# Substitutions in a minibinder against an antibiotic biosynthesis monooxygenase

The target was an antibiotic biosynthesis monooxygenase from Paenibacillaceae.

Target sequence: MIVHMTTFYVKPGTANDFESSFREASAILSERPGYLKHELHKCVEVEDKYIMIVQWNSFKDHMPGFTASESYLEWSILLQPFFERPPVSEHYVGIRVK

Starting minibinder sequence: MREKTREEHIRIGRGIEENLRLLHRALYKIDPRRPRRAAEYMRELLKKFKSGELSKEEVLRKMRRRFRRFDEENLRILEELLDDIAQ

Predicted complex (target, then binder):
Amino acid sequence: MIVHMTTFYVKPGTANDFESSFREASAILSERPGYLKHELHKCVEVEDKYIMIVQWNSFKDHMPGFTASESYLEWSILLQPFFERPPVSEHYVGIRVK
Amino acid sequence: MREKTREEHIRIGRGIEENLRLLHRALYKIDPRRPRRAAEYMRELLKKFKSGELSKEEVLRKMRRRFRRFDEENLRILEELLDDIAQ
């Protein structure tokens, strides 16, 4: 299992439209092979800043599985118009703490 | 053919992400009244490229014809995107 965390910086004044487009894009993501779950969180301290957390069964389900797919093109068209800056993301593995 | 390493997959995937972002920004500057329609036109060409219906050269030619202000730098970025998608 791999966790992918992305920070979105959304253009001022477009947050509601971004959230609506994200809800539409969620179906694209949730239908992908190896998809487990995802969440979108809005930053409390900084306006127009979000994080998305996606869990994949394996790293390859995300890269190149999703990123090389036609689904990624649709995902990008829905969301790219809203980005003020390039999204920042990394992949994480879980560390057992209990 | 040799299976790509995880590092190669990351490099290709991030390259696709960045180049698609750059192309969307360019199209939004070229057609500010209907930027989503311009992006959708490009998406349809990319889908036809992945299916084999259009060659790389056909995609580049169609984009140049549709958007007169889609300059040489944007065409190079698009060519790089198409090469990465074909991998």
């Amino acid at each position: 299992m791999i966790v992918h965390m992305t920070t979105f910086y959304v253009k001022p004044g477009t947050a509601n439209d971004f959230e609506s487009s994200f809800r539409e894009a969620s179906a694209i993501l949730s239908e992908r092979p190896g998809y487990l779950k995802h969440e979108l969180h809005k930053c409390v301290e900084v306006e127009d800043k979000y994080i998305m957390i996606v869990q994949w069964n394996s790293f390859k389900d995300h890269m190149p599985g999703f990123t090389a797919s036609e689904s990624y093109l649709e995902w990008s068209i829905l969301l790219q118009p809203f980005f003020e800056r390039p999204p920042v993301s990394e992949h994480y593995v879980g560390i057992r703490v209990k | 053919m040799r299976e790509k390493t995880r590092e190669e997959h990351i490099r290709i995937g991030r390259g696709i992400e960045e180049n698609l972002r750059l192309l969307h920004r360019a199209l939004y500057k070229i057609d500010p009244r209907r930027p989503r329609r311009a992006a959708e036109y490009m998406r349809e060409l990319l889908k036809k490229f992945k299916s084999g219906e259009l060659s790389k050269e056909e995609v580049l030619r169609k984009m140049r014809r549709r958007f007169r202000r889609f300059d040489e730098e944007n065409l190079r970025i698009l060519e790089e995107l198409l090469d990465d998608i074909a991998q």

All structures and binding outcomes described here were computed by a model, and none was measured experimentally.

## The central faces of binder helices 1 and 2

The first design carried R21→K in helix 1. The starting binder, which served as the template, could not be placed reliably on the target, so R21 had no assignable partners. The substitution was predicted to impair binding and was dropped. The lysine variant also lacked a dependable pose, leaving the difference unexplained.

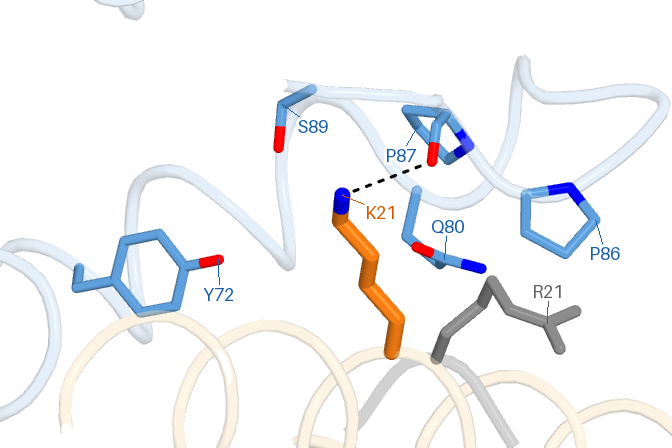
R21→K near target Y72, Q80, P86, P87 and S89, with the old side chain in gray, the new one in orange and target residues in blue. In every panel, a dashed line is a polar contact in that particular model; the description keeps to bonds found in a majority of the models.

L46→I changed a helix 2 leucine whose contacts were likewise undefined. The calculation favored this design, and it became the template. The binder now adopted a well-defined pose, with I46 against target L73. Isoleucine is the same size as leucine but branches closer to the backbone, which may have given a better fit to this hydrophobic spot.

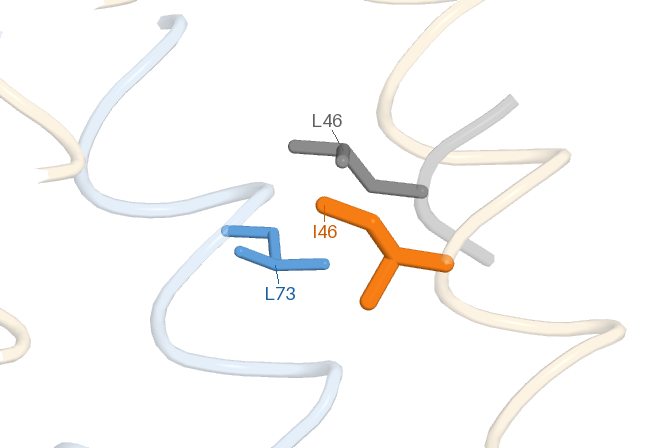
L46→I beside target L73.

In helix 1, E17 lay against target T67 and Y72, and E17→R reversed its charge. By the model, the design was far less likely to bind, and the glutamate was kept. No reliable pose remained, suggesting that the site could not accommodate the longer, positive side chain.

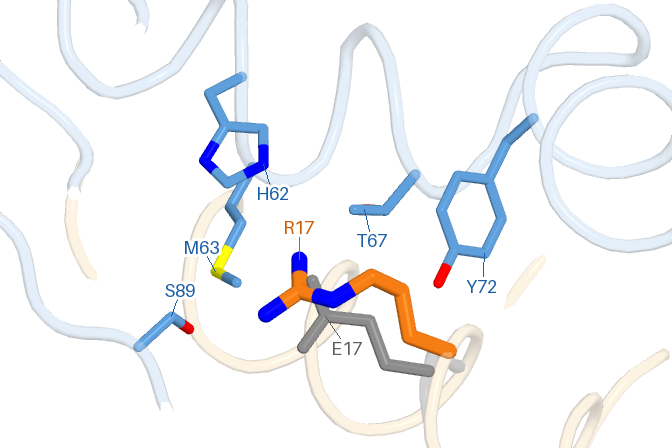
E17→R laid onto the template's pose, with target H62, M63, T67, Y72 and S89.

Y28→M replaced a helix 1 tyrosine that rested on target P81. The substitution was predicted to be deleterious and was not retained. The binder's placement became uncertain. Aromatic rings often stack well on proline, but this result alone did not show that the ring was needed.

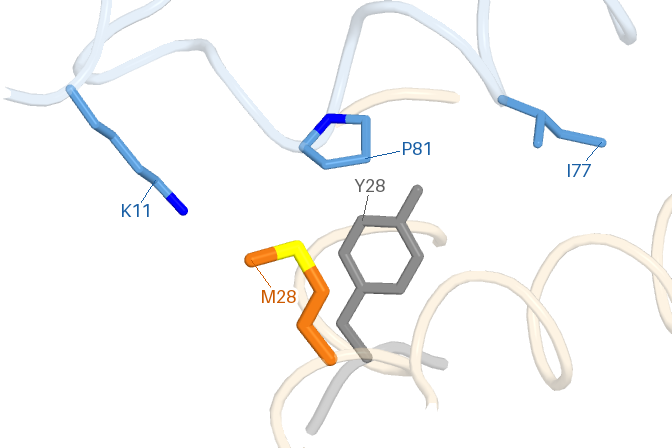
Y28→M with target K11, I77 and P81.

The same tyrosine, still against target P81 in the template, was next changed by Y28→L. The calculation strongly disfavored the design, so Y28 stayed. Again the model found no trustworthy arrangement, which suggested that hydrophobicity alone was not enough at this position.

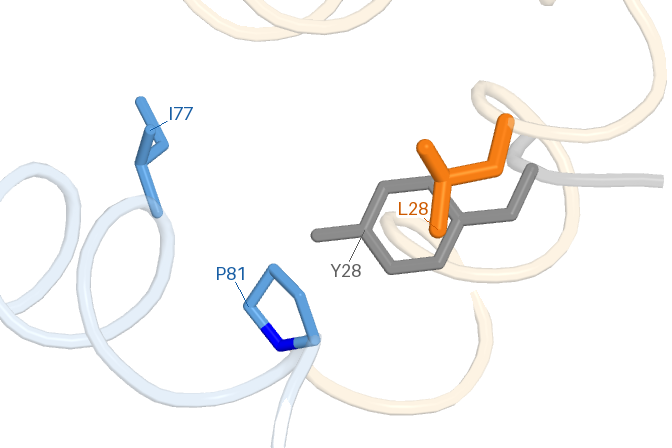
Y28→L with target I77 and P81.

I16→Y enlarged a helix 1 residue nestled among target T67, A68 and Y72. Binding was predicted to suffer, and the template was unchanged. The variant had no dependable pose, possibly because the phenol ring was too bulky for the space that isoleucine had filled.

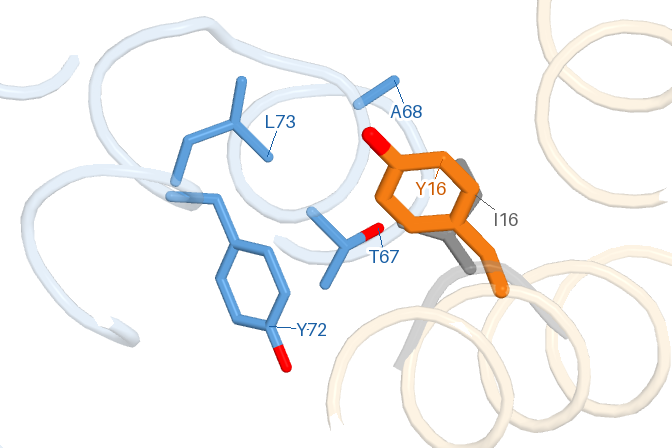
I16→Y among target T67, A68, Y72 and L73.

Y28→S put a small polar side chain in place of the ring that touched target P81. This was predicted to be neutral and was not carried forward. S28 made no persistent contact, while binder K50 came to lie against target E70. The P81 contact therefore seemed dispensable, and its loss alone could not explain the methionine and leucine results.

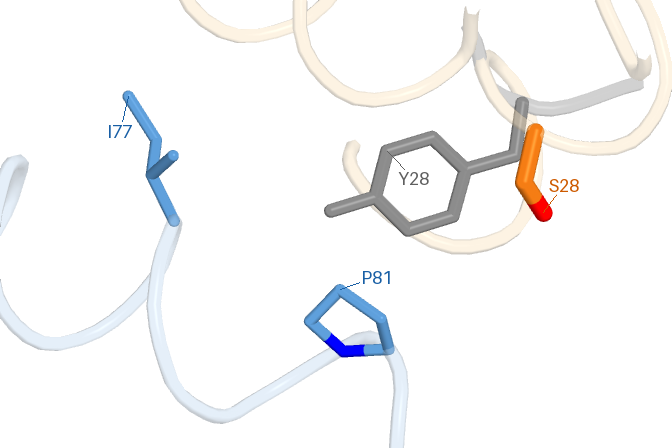
Y28→S with target I77 and P81.

In the template, binder R21 lay along target Q80 and P86, and R21→F exchanged it for an aromatic residue. The substitution was predicted to improve binding and joined I46 in the template. F21 kept both partners and added target F83 and R85. Elsewhere, binder H9 replaced R14 against target M63, and binder R36 drew back from target I77. A flat, nonpolar ring probably suited the phenylalanine and proline of this target loop better than a flexible cation such as arginine or lysine.

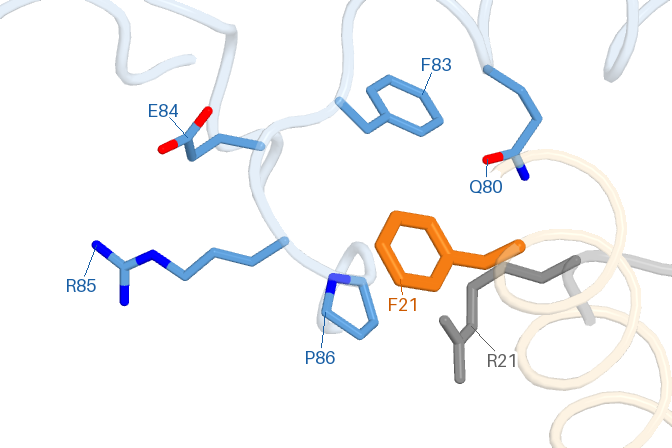
R21→F with target Q80, F83, E84, R85 and P86.

## The flanks of the interface

R36→K altered a helix 2 arginine that only grazed target I77 and L78. The calculation showed no clear preference, and arginine was retained. K36 settled against I77, presumably through its methylene chain, a feature that both side chains offer.

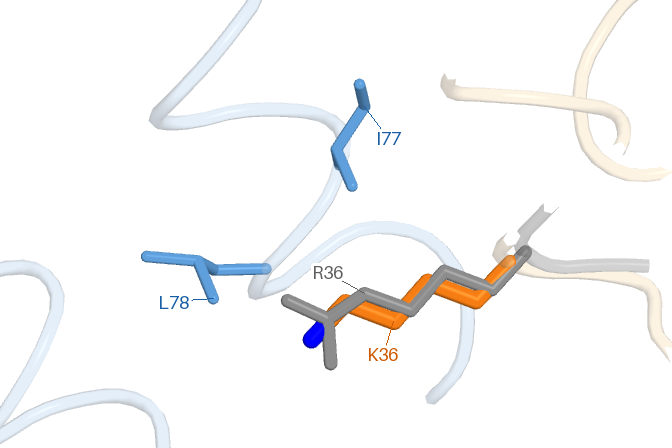
R36→K beside target I77 and L78.

Early in helix 1, I10 contacted target F59, and I10→D introduced a carboxylate there. The design was less likely to bind, by the model, and was set aside. D10 still touched F59, and binder L20 gained target S76, while binder Y28 lost target P81. A short, charged side chain was probably a poorer partner for the aromatic ring, even though the contact persisted.

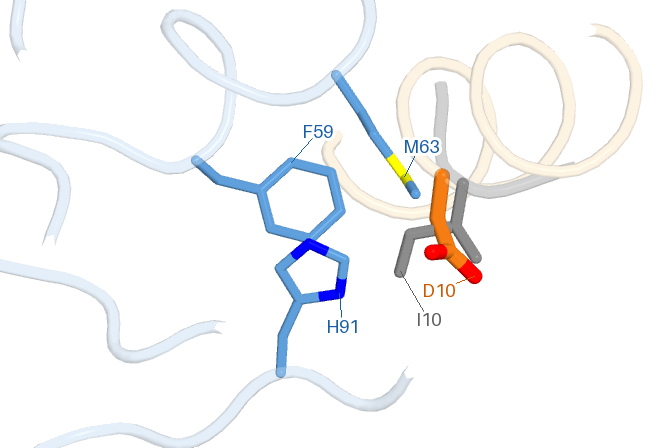
I10→D with target F59, M63 and H91.

K50→Q removed the charge from a helix 2 lysine that donated a hydrogen bond to the backbone of target A68 and leaned on target E70. Predicted binding was essentially unchanged, and the template kept K50. Glutamine preserved the hydrogen bond but not the E70 contact, suggesting that a donor was sufficient here.

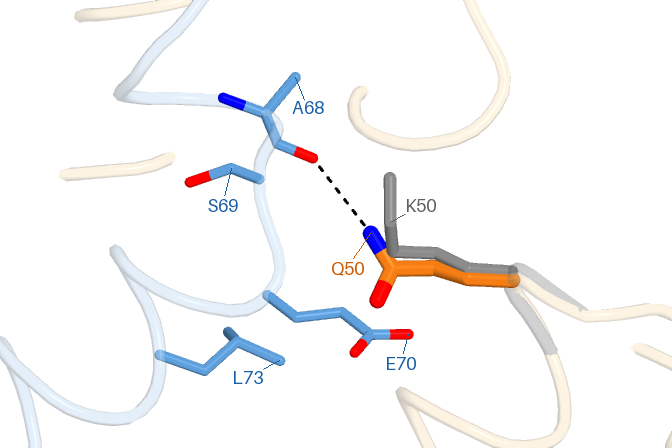
K50→Q with target A68, S69, E70 and L73.

The next design combined I10→Q and F21→L. In the template, I10 touched target F59, and F21 lay across target Q80, F83, R85 and P86. Together the substitutions were predicted to impair binding severely, and neither was kept. The complex could no longer be modelled with confidence. Nonpolar packing may have weakened at both sites, but their contributions could not be separated.

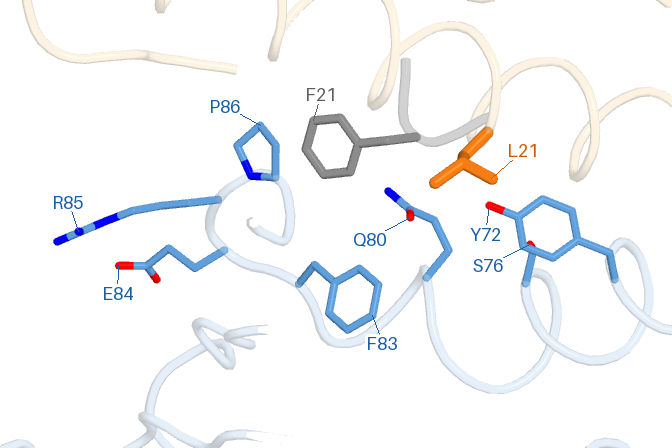
F21→L with target Y72, S76, Q80, F83, E84, R85 and P86.

## Along the target's E70–P81 segment and its surroundings

R43 in helix 2 contacted target L73, E74 and I77 and formed a salt bridge with E74; R43→A cut it back to a methyl group. The calculation strongly favored this design, which became the template. A43 touched only L73, but binder K47 took over the salt bridge to E74. Binder L20 and R36 also gained target S76 and I77, respectively, while binder H9 left target M63. Removing a long side chain probably let the helices seat more closely, so the arginine may have been an obstacle despite its contacts.

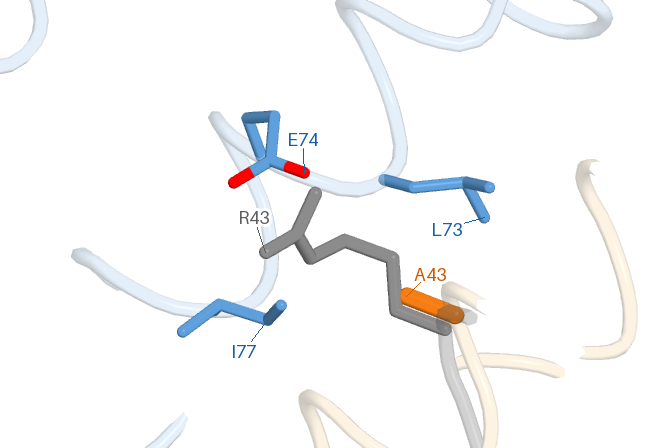
R43→A facing target L73, E74 and I77.

On this template, Y28→I placed a β-branched residue where tyrosine met target P81. The design was about as likely to bind as before, by the model, and Y28 remained. I28 maintained the P81 contact, while binder L20 lost target S76. The contacts did not explain why isoleucine was tolerated when leucine and methionine had not been, although the template had changed in between.

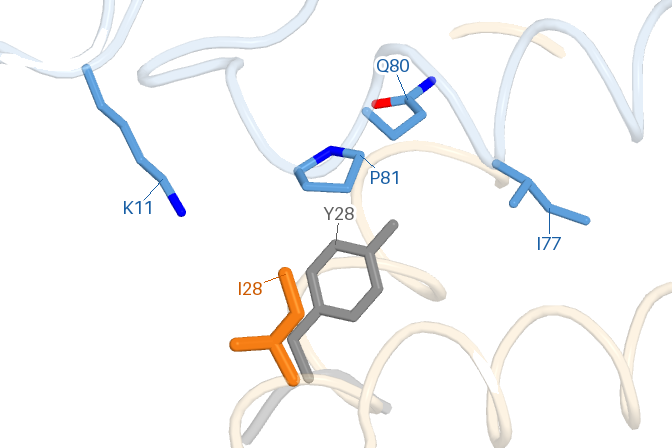
Y28→I with target K11, I77, Q80 and P81.

E40→R reversed the charge of a helix 2 residue lying against target I77. The predicted effect was neutral, and the substitution was not adopted. R40 still met I77. Binder R36 gained packing and a backbone hydrogen bond with target L78, whereas binder F21 lost target F83. Position 40 probably contributed through the aliphatic part of its side chain, with little dependence on charge.

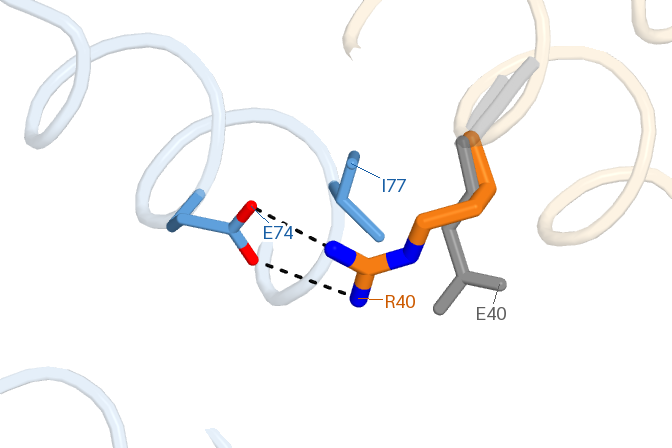
E40→R near target E74 and I77.

E17→D shortened the helix 1 glutamate, which in this template touched target T67 and Y72 and formed a hydrogen bond with target S89. The substitution was predicted to be highly deleterious and was discarded. D17 retained only Y72. The beginning of helix 1 also disengaged, with binder R6 and I10 losing target F59 and binder H9 losing target P64. Because the charge was unchanged, glutamate's reach to the S89 strand appeared to be important for holding this end of the helix.

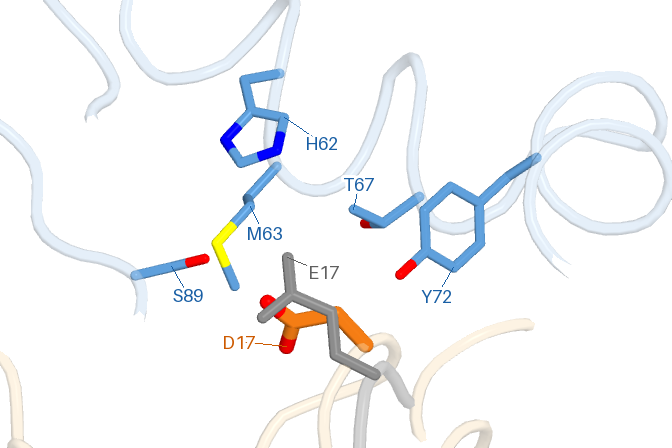
E17→D with target H62, M63, T67, Y72 and S89.

E18→R in helix 1 and S51→R in helix 2 were made together, at positions that had no lasting contact with the target. The pair was predicted to be beneficial, and both were kept. R51 formed a salt bridge with target E70, which binder K50 no longer touched. R18 only brushed target P86, and binder F21 extended to target P87. The new charge pair was a plausible source of the gain, but neither substitution was tested alone.

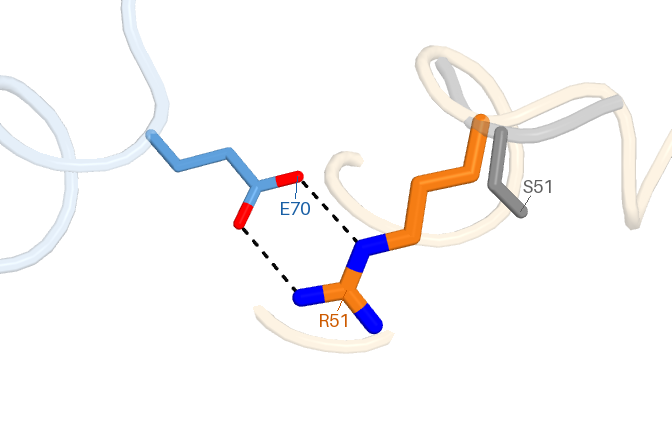
S51→R beside target E70.

## The interface as a whole

The best design carried L46→I, R21→F, R43→A, E18→R and S51→R. Its interface was modelled with confidence, and it was predicted to be far more likely to bind than the starting binder.

Final minibinder sequence: MREKTREEHIRIGRGIERNLFLLHRALYKIDPRRPRRAAEYMAELIKKFKRGELSKEEVLRKMRRRFRRFDEENLRILEELLDDIAQ

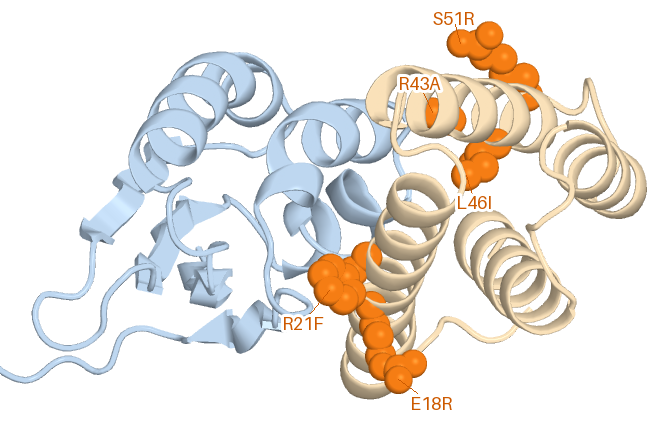
The final complex, with the target in pale blue, the binder in pale orange and side chains that differ from the start as orange spheres.

The predictions favored a binder that laid two helices along the target's E70–P81 segment, with compact nonpolar side chains at the center. Binder A43 and I46 met target L73, I16 fitted against target T67, A68 and Y72, and L20 and H24 continued the packing toward target Q80. On the flanks, the model preferred an aromatic ring at binder position 21, against the target's F83–P87 loop, and isoleucine over aspartate at position 10, against target F59.

Among polar residues, the clearest preference was for glutamate at binder position 17, long enough to form a hydrogen bond with target S89. The favored design also paired binder K47 and R51 with target E74 and E70, and placed a hydrogen-bond donor at position 50 next to the backbone of target A68. Binder positions 36 and 40 tolerated the other long, charged side chains tried, while position 28 followed no simple rule.

The calculations argued against bulk at binder positions 16 and 43, a shorter or positive residue at 17, a basic residue at 21, aspartate at 10, and leucine or methionine at 28. Overall, they appeared to reward side chains of the right shape and reach, even when the better-fitting residue itself touched less of the target.